Mutating a minibinder against Protein-PII uridylyltransferase

This site on Protein-PII uridylyltransferase from Oscillatoriophycideae mixes aromatic and aliphatic side chains with loops carrying asparagine, glutamine and exposed backbone. The chemical problem is to cover the nonpolar surface without stranding polar groups that would otherwise bond to water.

Target sequence: MSTETYINHPNFGLLYRICLIADNQELFTTLYAQRLYFLVSNHPDGLQFQPITRNEARINVENRLRMLRRNRQMSEYQELMKVHQRNF

Starting binder, 90 residues: MKSVKELFNELKETDSDDIVRVANLLMQIRDAMKEDEKQGKKLERFEDHELKPGIYQIILFYKNGDVEEYELYSEEIMENAVVMLKQFLN

A model of the two together, with the target as the first chain:
């Protein structure tokens, strides 16, 4: 699993990390392409990029925000809130 | 596997709000172009044009002299296609 802020998509160039979704799955969005969203997971044969809708991306971020608040991870919560406001 | 032409025709008909379909079609176009490369049909360069507001054109120039023209009707889709083509040629 990537902990990097940026990764390269072979078709769309640099992706920017938004947040963790699951143990081996993170949400990324495009820097140069127009507002595409990917769930990125690490598999034995490499990274897998699953495009998702903007609504699915927003719901995933909101679910993560609720988890961060419930677990009292307020520094990460506030950073993700800024990302949420900027992207959605 | 669908051809580059078939995939661009589907992309042309795709609503720009259907970003998952747009992303999947552009990924499939890249795959089809890589398969064409294995068959000796290698992309040399491309051009992108706005013919008029709401009508966009991508022109693919192949090393064997073939030229393919594709119209698109969304600026957002055209810009994402251009990003994919630049990555393809990199």
């Amino acid at each position: 699993m990537s902990t990097e802020t940026y990764i390269n998509h072979p078709n769309f160039g640099l992706l920017y990390r938004i947040c963790l979704i699951a143990d081996n799955q993170e949400l990324f969005t495009t820097l140069y392409a127009q507002r595409l969203y990917f769930l990125v997971s690490n598999h034995p044969d490499g990274l897998q990029f699953q495009p998702i809708t903007r609504n699915e991306a927003r719901i995933n971020v909101e679910n993560r925000l609720r988890m961060l608040r419930r677990n009292r991870q307020m520094s990460e919560y506030q950073e993700l809130m800024k990302v949420h406001q900027r992207n959605f | 596997m669908k051809s580059v032409k078939e995939l661009f025709n589907e992309l042309k008909e795709t609503d720009s709000d259907d970003i998952v379909r747009v992303a999947n079609l552009l990924m499939q176009i890249r795959d089809a172009m890589k398969e064409d490369e294995k068959q000796g049909k290698k992309l040399e360069r491309f051009e992108d044009h706005e013919l008029k507001p709401g009508i966009y054109q991508i022109i693919l120039f192949y090393k064997n002299g073939d030229v393919e023209e594709y119209e698109l009707y969304s600026e957002e889709i055209m810009e994402n296609a251009v990003v994919m083509l630049k990555q393809f040629l990199n």

All structures and binding effects here are model predictions, so experiments might show something different. Every mutation is in the binder, and each variant is built on and compared with the template, meaning the best design so far.

Q87N shortens a helix 3 glutamine that lies against target N11, F12 and G13. The mutation is predicted to be harmless but no help, and it is not kept. Asparagine reaches only target N11, while binder R30 gains a hydrogen bond to that residue, perhaps offsetting the lost packing.

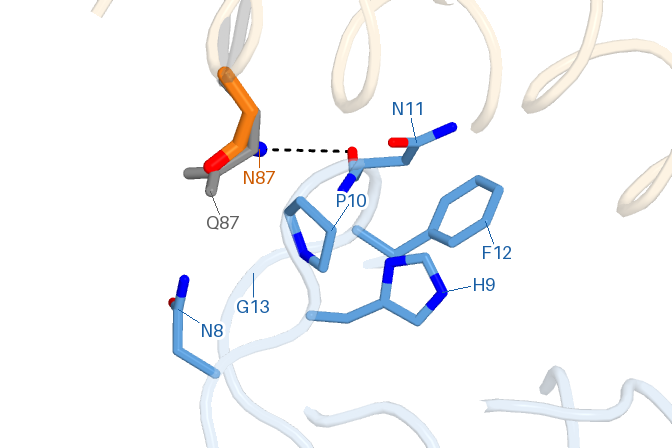
Q87N beside target N11, F12 and G13, with the old side chain gray, the new one orange and target residues blue. Each close-up shows one of several predicted models, with close polar atoms joined by dashes; some don't hold up in repeat predictions, and the text doesn't count them.

I19Q+E76Q changes a helix 2 isoleucine touching target Y37, T53 and R54, and a helix 3 glutamate touching target Q34. The pair is predicted to destabilize the complex and is dropped. No reliable binding arrangement emerges, so contacts cannot show which mutation is responsible.

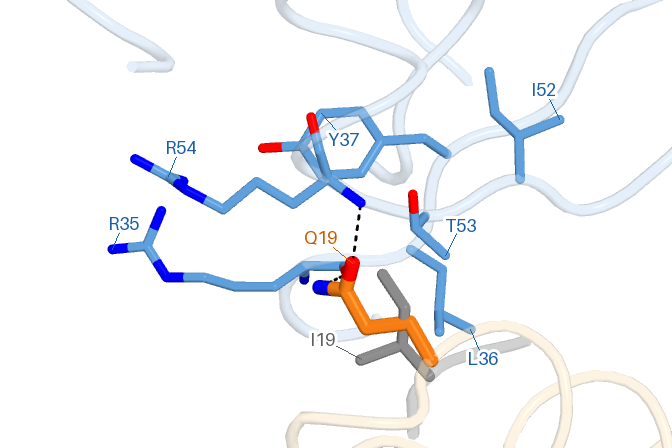
I19Q with target Y37, T53 and R54.

N80S replaces a helix 3 asparagine that contacts target A33 and Q34 and hydrogen bonds to the latter's backbone. It is predicted to be harmful, so N80 stays. The binder's placement becomes uncertain, though serine may simply be too short to supply those contacts.

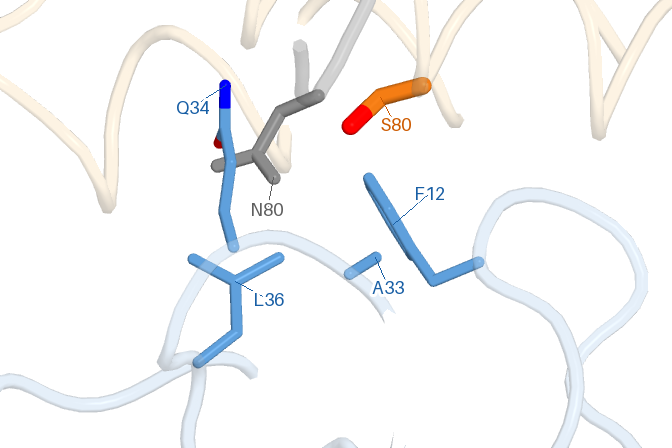
N80S near target A33, Q34 and L36.

V83L enlarges a helix 3 valine resting on target F12 and A33. The prediction is a less stable complex, and the template is unchanged. There is no trustworthy pose to inspect, but leucine may need more room than this spot offers.

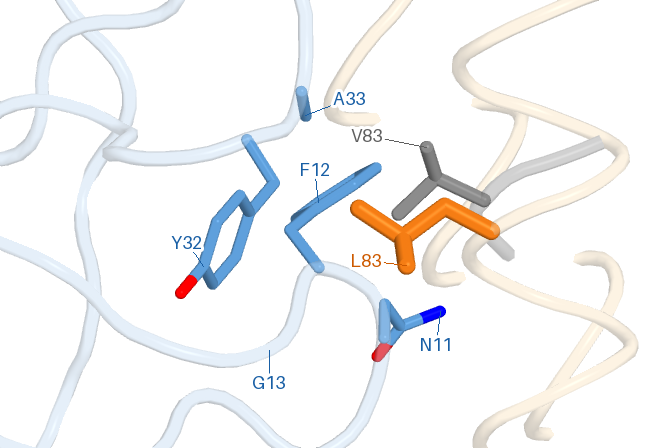
V83L next to target F12, Y32 and A33.

R30G removes a helix 2 arginine that hydrogen bonds to the backbone of target P10 and leans on target N11. This is predicted to stabilize the complex, and the variant becomes the template. Glycine only grazes N11, and binder I19 and Q87 lose contact with target Y37 and G13, respectively. These losses do not explain the improvement.

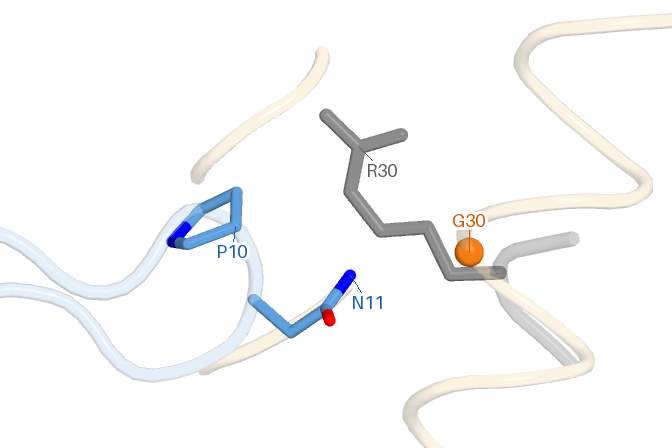
R30G facing target P10 and N11.

Q87N now comes on the G30 template, where the glutamine touches only target N11. Here it is predicted to be helpful and is carried forward. Asparagine hydrogen bonds to the backbone of target P10 and N11 and packs against N11 and F12, while binder M27 also reaches N11. Removing the arginine plausibly lets the shorter amide settle against this loop, which shows why a neutral mutation can be worth retesting after a nearby change.

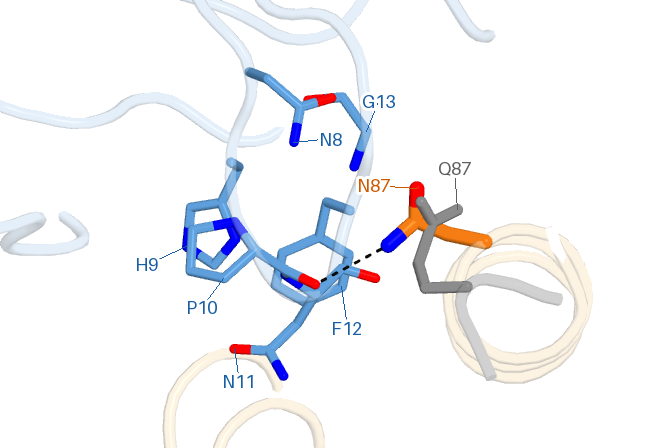
Q87N alongside target P10, N11 and F12.

N87H puts a ring in place of the amide bonded to the backbone of target P10 and N11. It is predicted to destabilize the complex, so asparagine remains. Histidine bonds to the backbone of target H9 and P10 instead and touches N11, F12 and G13. It has no shortage of contacts, so the cost may lie in their geometry.

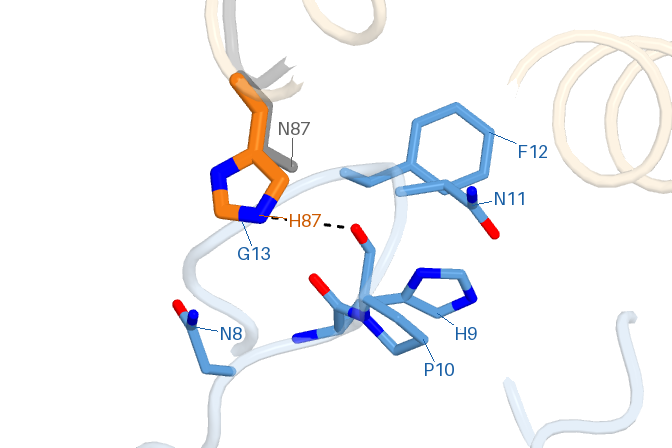
N87H with the target stretch from N8 to G13.

G30F+K34V alters two helix 2 residues at the fringe: the glycine brushes target N11, and the lysine brushes target P10 and N11. The predicted effect is neutral, and neither is kept. Phenylalanine rests on N11, while valine makes no lasting contact. Binder S16 and I19 gain contacts elsewhere, but binder M84 loses its contact with target N11, so the changes may cancel.

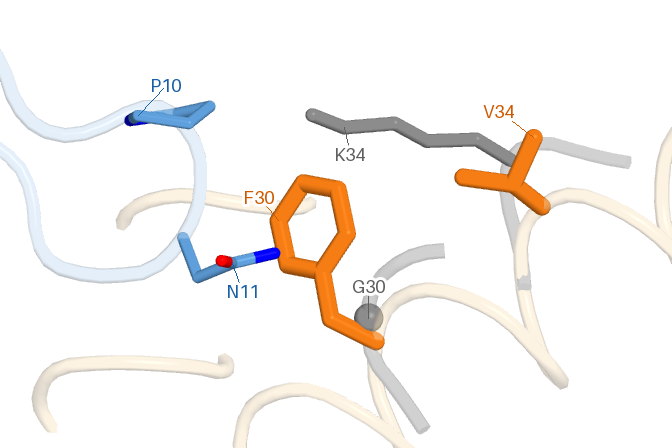
G30F+K34V near target P10 and N11.

N80T puts a branched side chain in place of an asparagine that, in this template, only packs against target Q34. Predicted stability is about the same, and the template stands. Threonine touches target F12 instead, and binder A23 gains that contact too, but binder N87 loses its bond to target P10. It looks like an even trade.

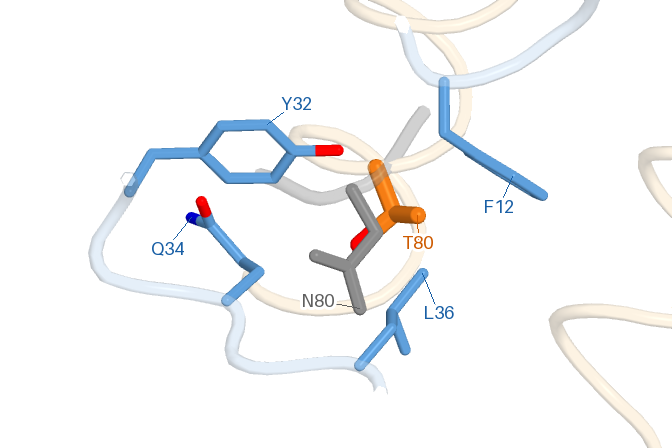
N80T among target F12, Q34 and L36.

V20E introduces a charge where a helix 2 valine covers target P51, I52 and T53. It is predicted to be very harmful and is discarded. Glutamate retains only the P51 contact. The likely cost is lost nonpolar packing, plus partly stripping water from a carboxylate with no partner.

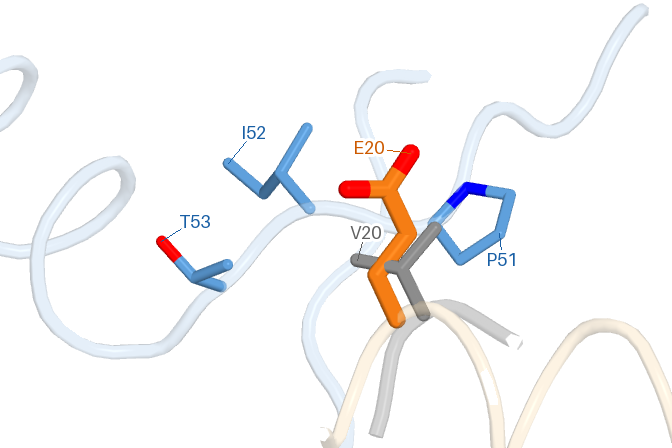
V20E against target P51, I52 and T53.

E76Q, on its own, neutralizes the glutamate lying against target Q34. It is predicted to make little difference and is not adopted. Glutamine keeps the contact, and binder E79 adds packing on Q34, so the charge seems dispensable. That casts suspicion on I19Q in the earlier pair, although the template has changed since.

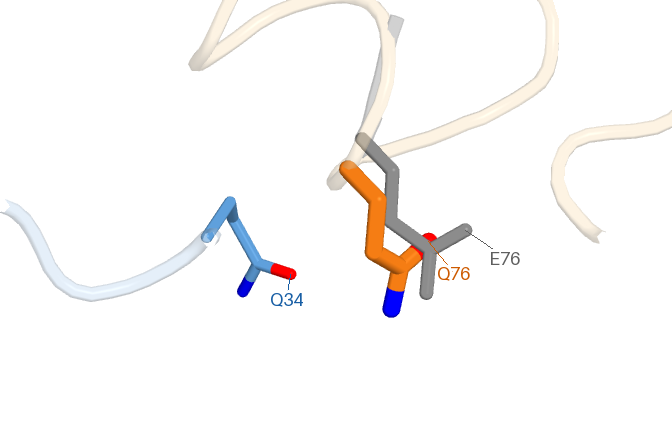
E76Q beside target Q34.

N80L swaps the asparagine touching target Q34 for a hydrocarbon of similar shape. The complex is predicted to be more stable, making this the new template. Leucine contacts both target Q34 and L36, and binder N24 and M27 now reach target P51. The added packing probably outweighs the loss of the bond between binder N87 and target P10. Serine and threonine may lack the nonpolar reach to do the same.

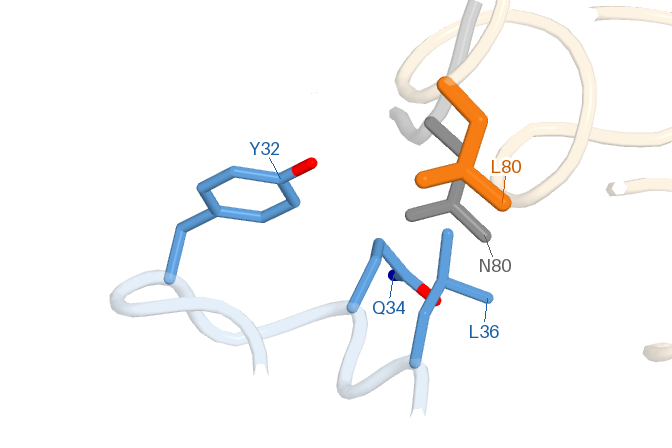
N80L with target Y32, Q34 and L36.

A23Y+E76S changes a helix 2 alanine nestled among target F12, L36 and P51, along with the glutamate on target Q34. Together they are predicted to destabilize the complex severely, and both are dropped. Tyrosine hydrogen bonds to target H9 and touches F12, F38 and P51, while serine still meets Q34. However, binder V20 loses target T53, and binder N24 and M27 lose P51. The large ring may prop helix 2 away from the surface, though the serine's share cannot be separated.

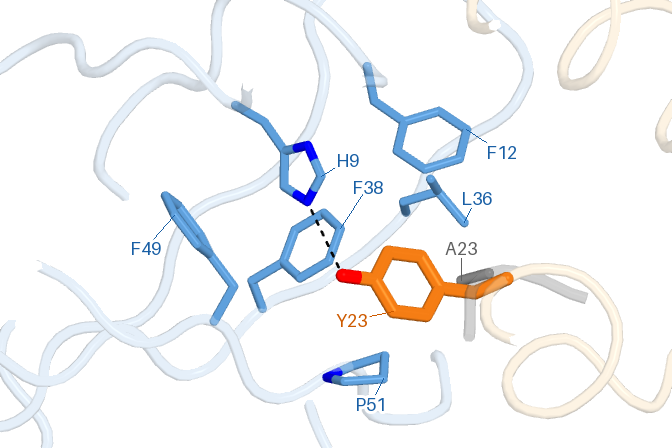
A23Y among target H9, F12, F38 and P51.

D31E lengthens a helix 2 aspartate that has no persistent contact with the target. The change is predicted to be harmless, without benefit, so D31 stays. Glutamate does not engage the target either, which probably explains the indifference.

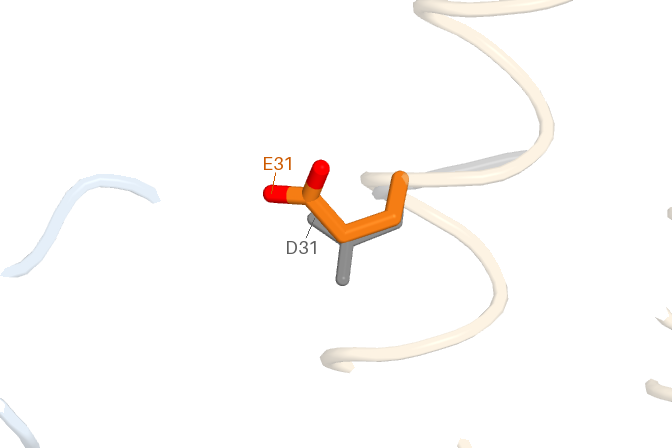
D31E, with no target residue close enough to be drawn.

I19S+E79L replaces an isoleucine now resting on target L36 and a helix 3 glutamate hydrogen bonded to target Q34. The combination is predicted to be helpful, and both enter the template. Serine only skims target L36, I52 and T53, leucine packs against Q34, and binder M84 gains a backbone-to-backbone hydrogen bond with target N11. The binder may be seating a little differently, but neither mutation can take the credit alone.

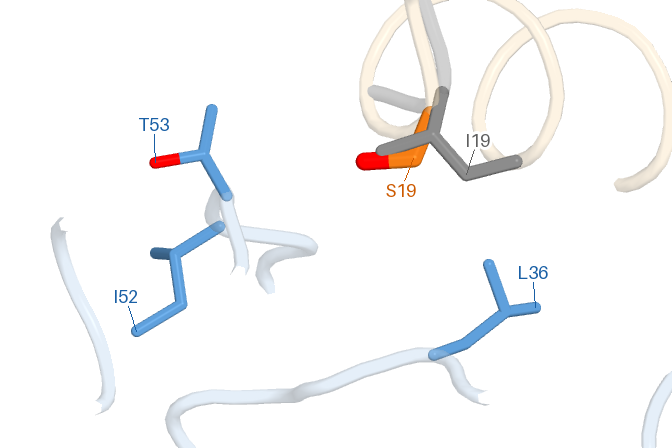
I19S near target L36, I52 and T53.

M27Q puts an amide in place of a helix 2 methionine spanning target H9, F12 and P51. It is predicted to be harmful, and methionine is retained. Glutamine hydrogen bonds to H9 and still touches F12 but gives up P51. A flexible nonpolar chain apparently suits these rings better than an extra polar bond does.

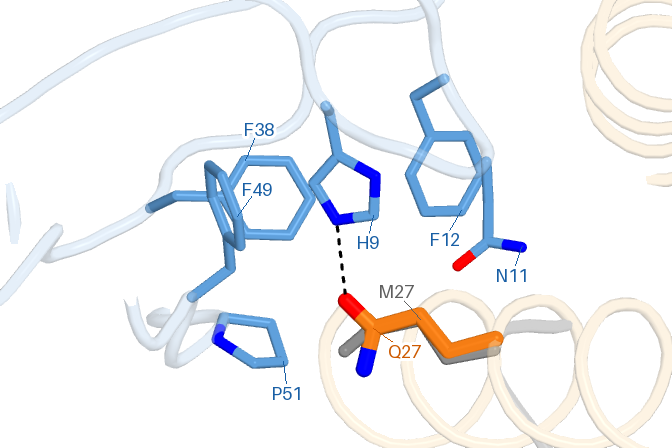
M27Q with target H9, F12 and P51.

The best design overall is I19S+R30G+E79L+N80L+Q87N, predicted to form a far more stable complex than the starting binder, with a confidently modelled interface.

Final sequence: MKSVKELFNELKETDSDDSVRVANLLMQIGDAMKEDEKQGKKLERFEDHELKPGIYQIILFYKNGDVEEYELYSEEIMLLAVVMLKNFLN

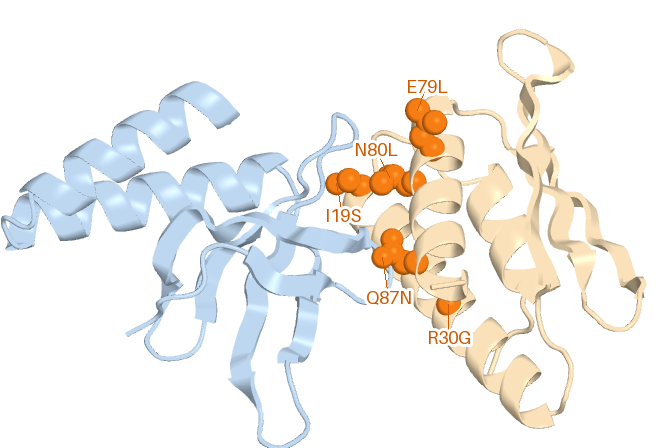
The whole final complex, with the target pale blue, the binder pale orange and side chains that differ from the start as orange spheres.

The predictions favor a closely fitted nonpolar face over target F12, L36 and P51. On binder helix 2, that means valine at 20, a small alanine at 23, leucine at 26 and methionine at 27, with N24 also touching the proline. On helix 3, they favor leucine at 80 and valine at 83, while E76 and L79 pack against target Q34, with no apparent need for the charge at 76.

At the loop around target N11, they favor asparagine at binder position 87 once R30 is gone, and binder M84 supplies a backbone hydrogen bond. In the final model N87 only packs against N11, so its earlier hydrogen bonds should not be treated as fixed anchors.

The changes to avoid, by these predictions, are an acid at binder position 20, a polar amide at 27, serine at 80, leucine at 83, histidine at 87 and probably a large ring at 23. They generally favor preserving the central packing over adding a hydrogen bond at its expense.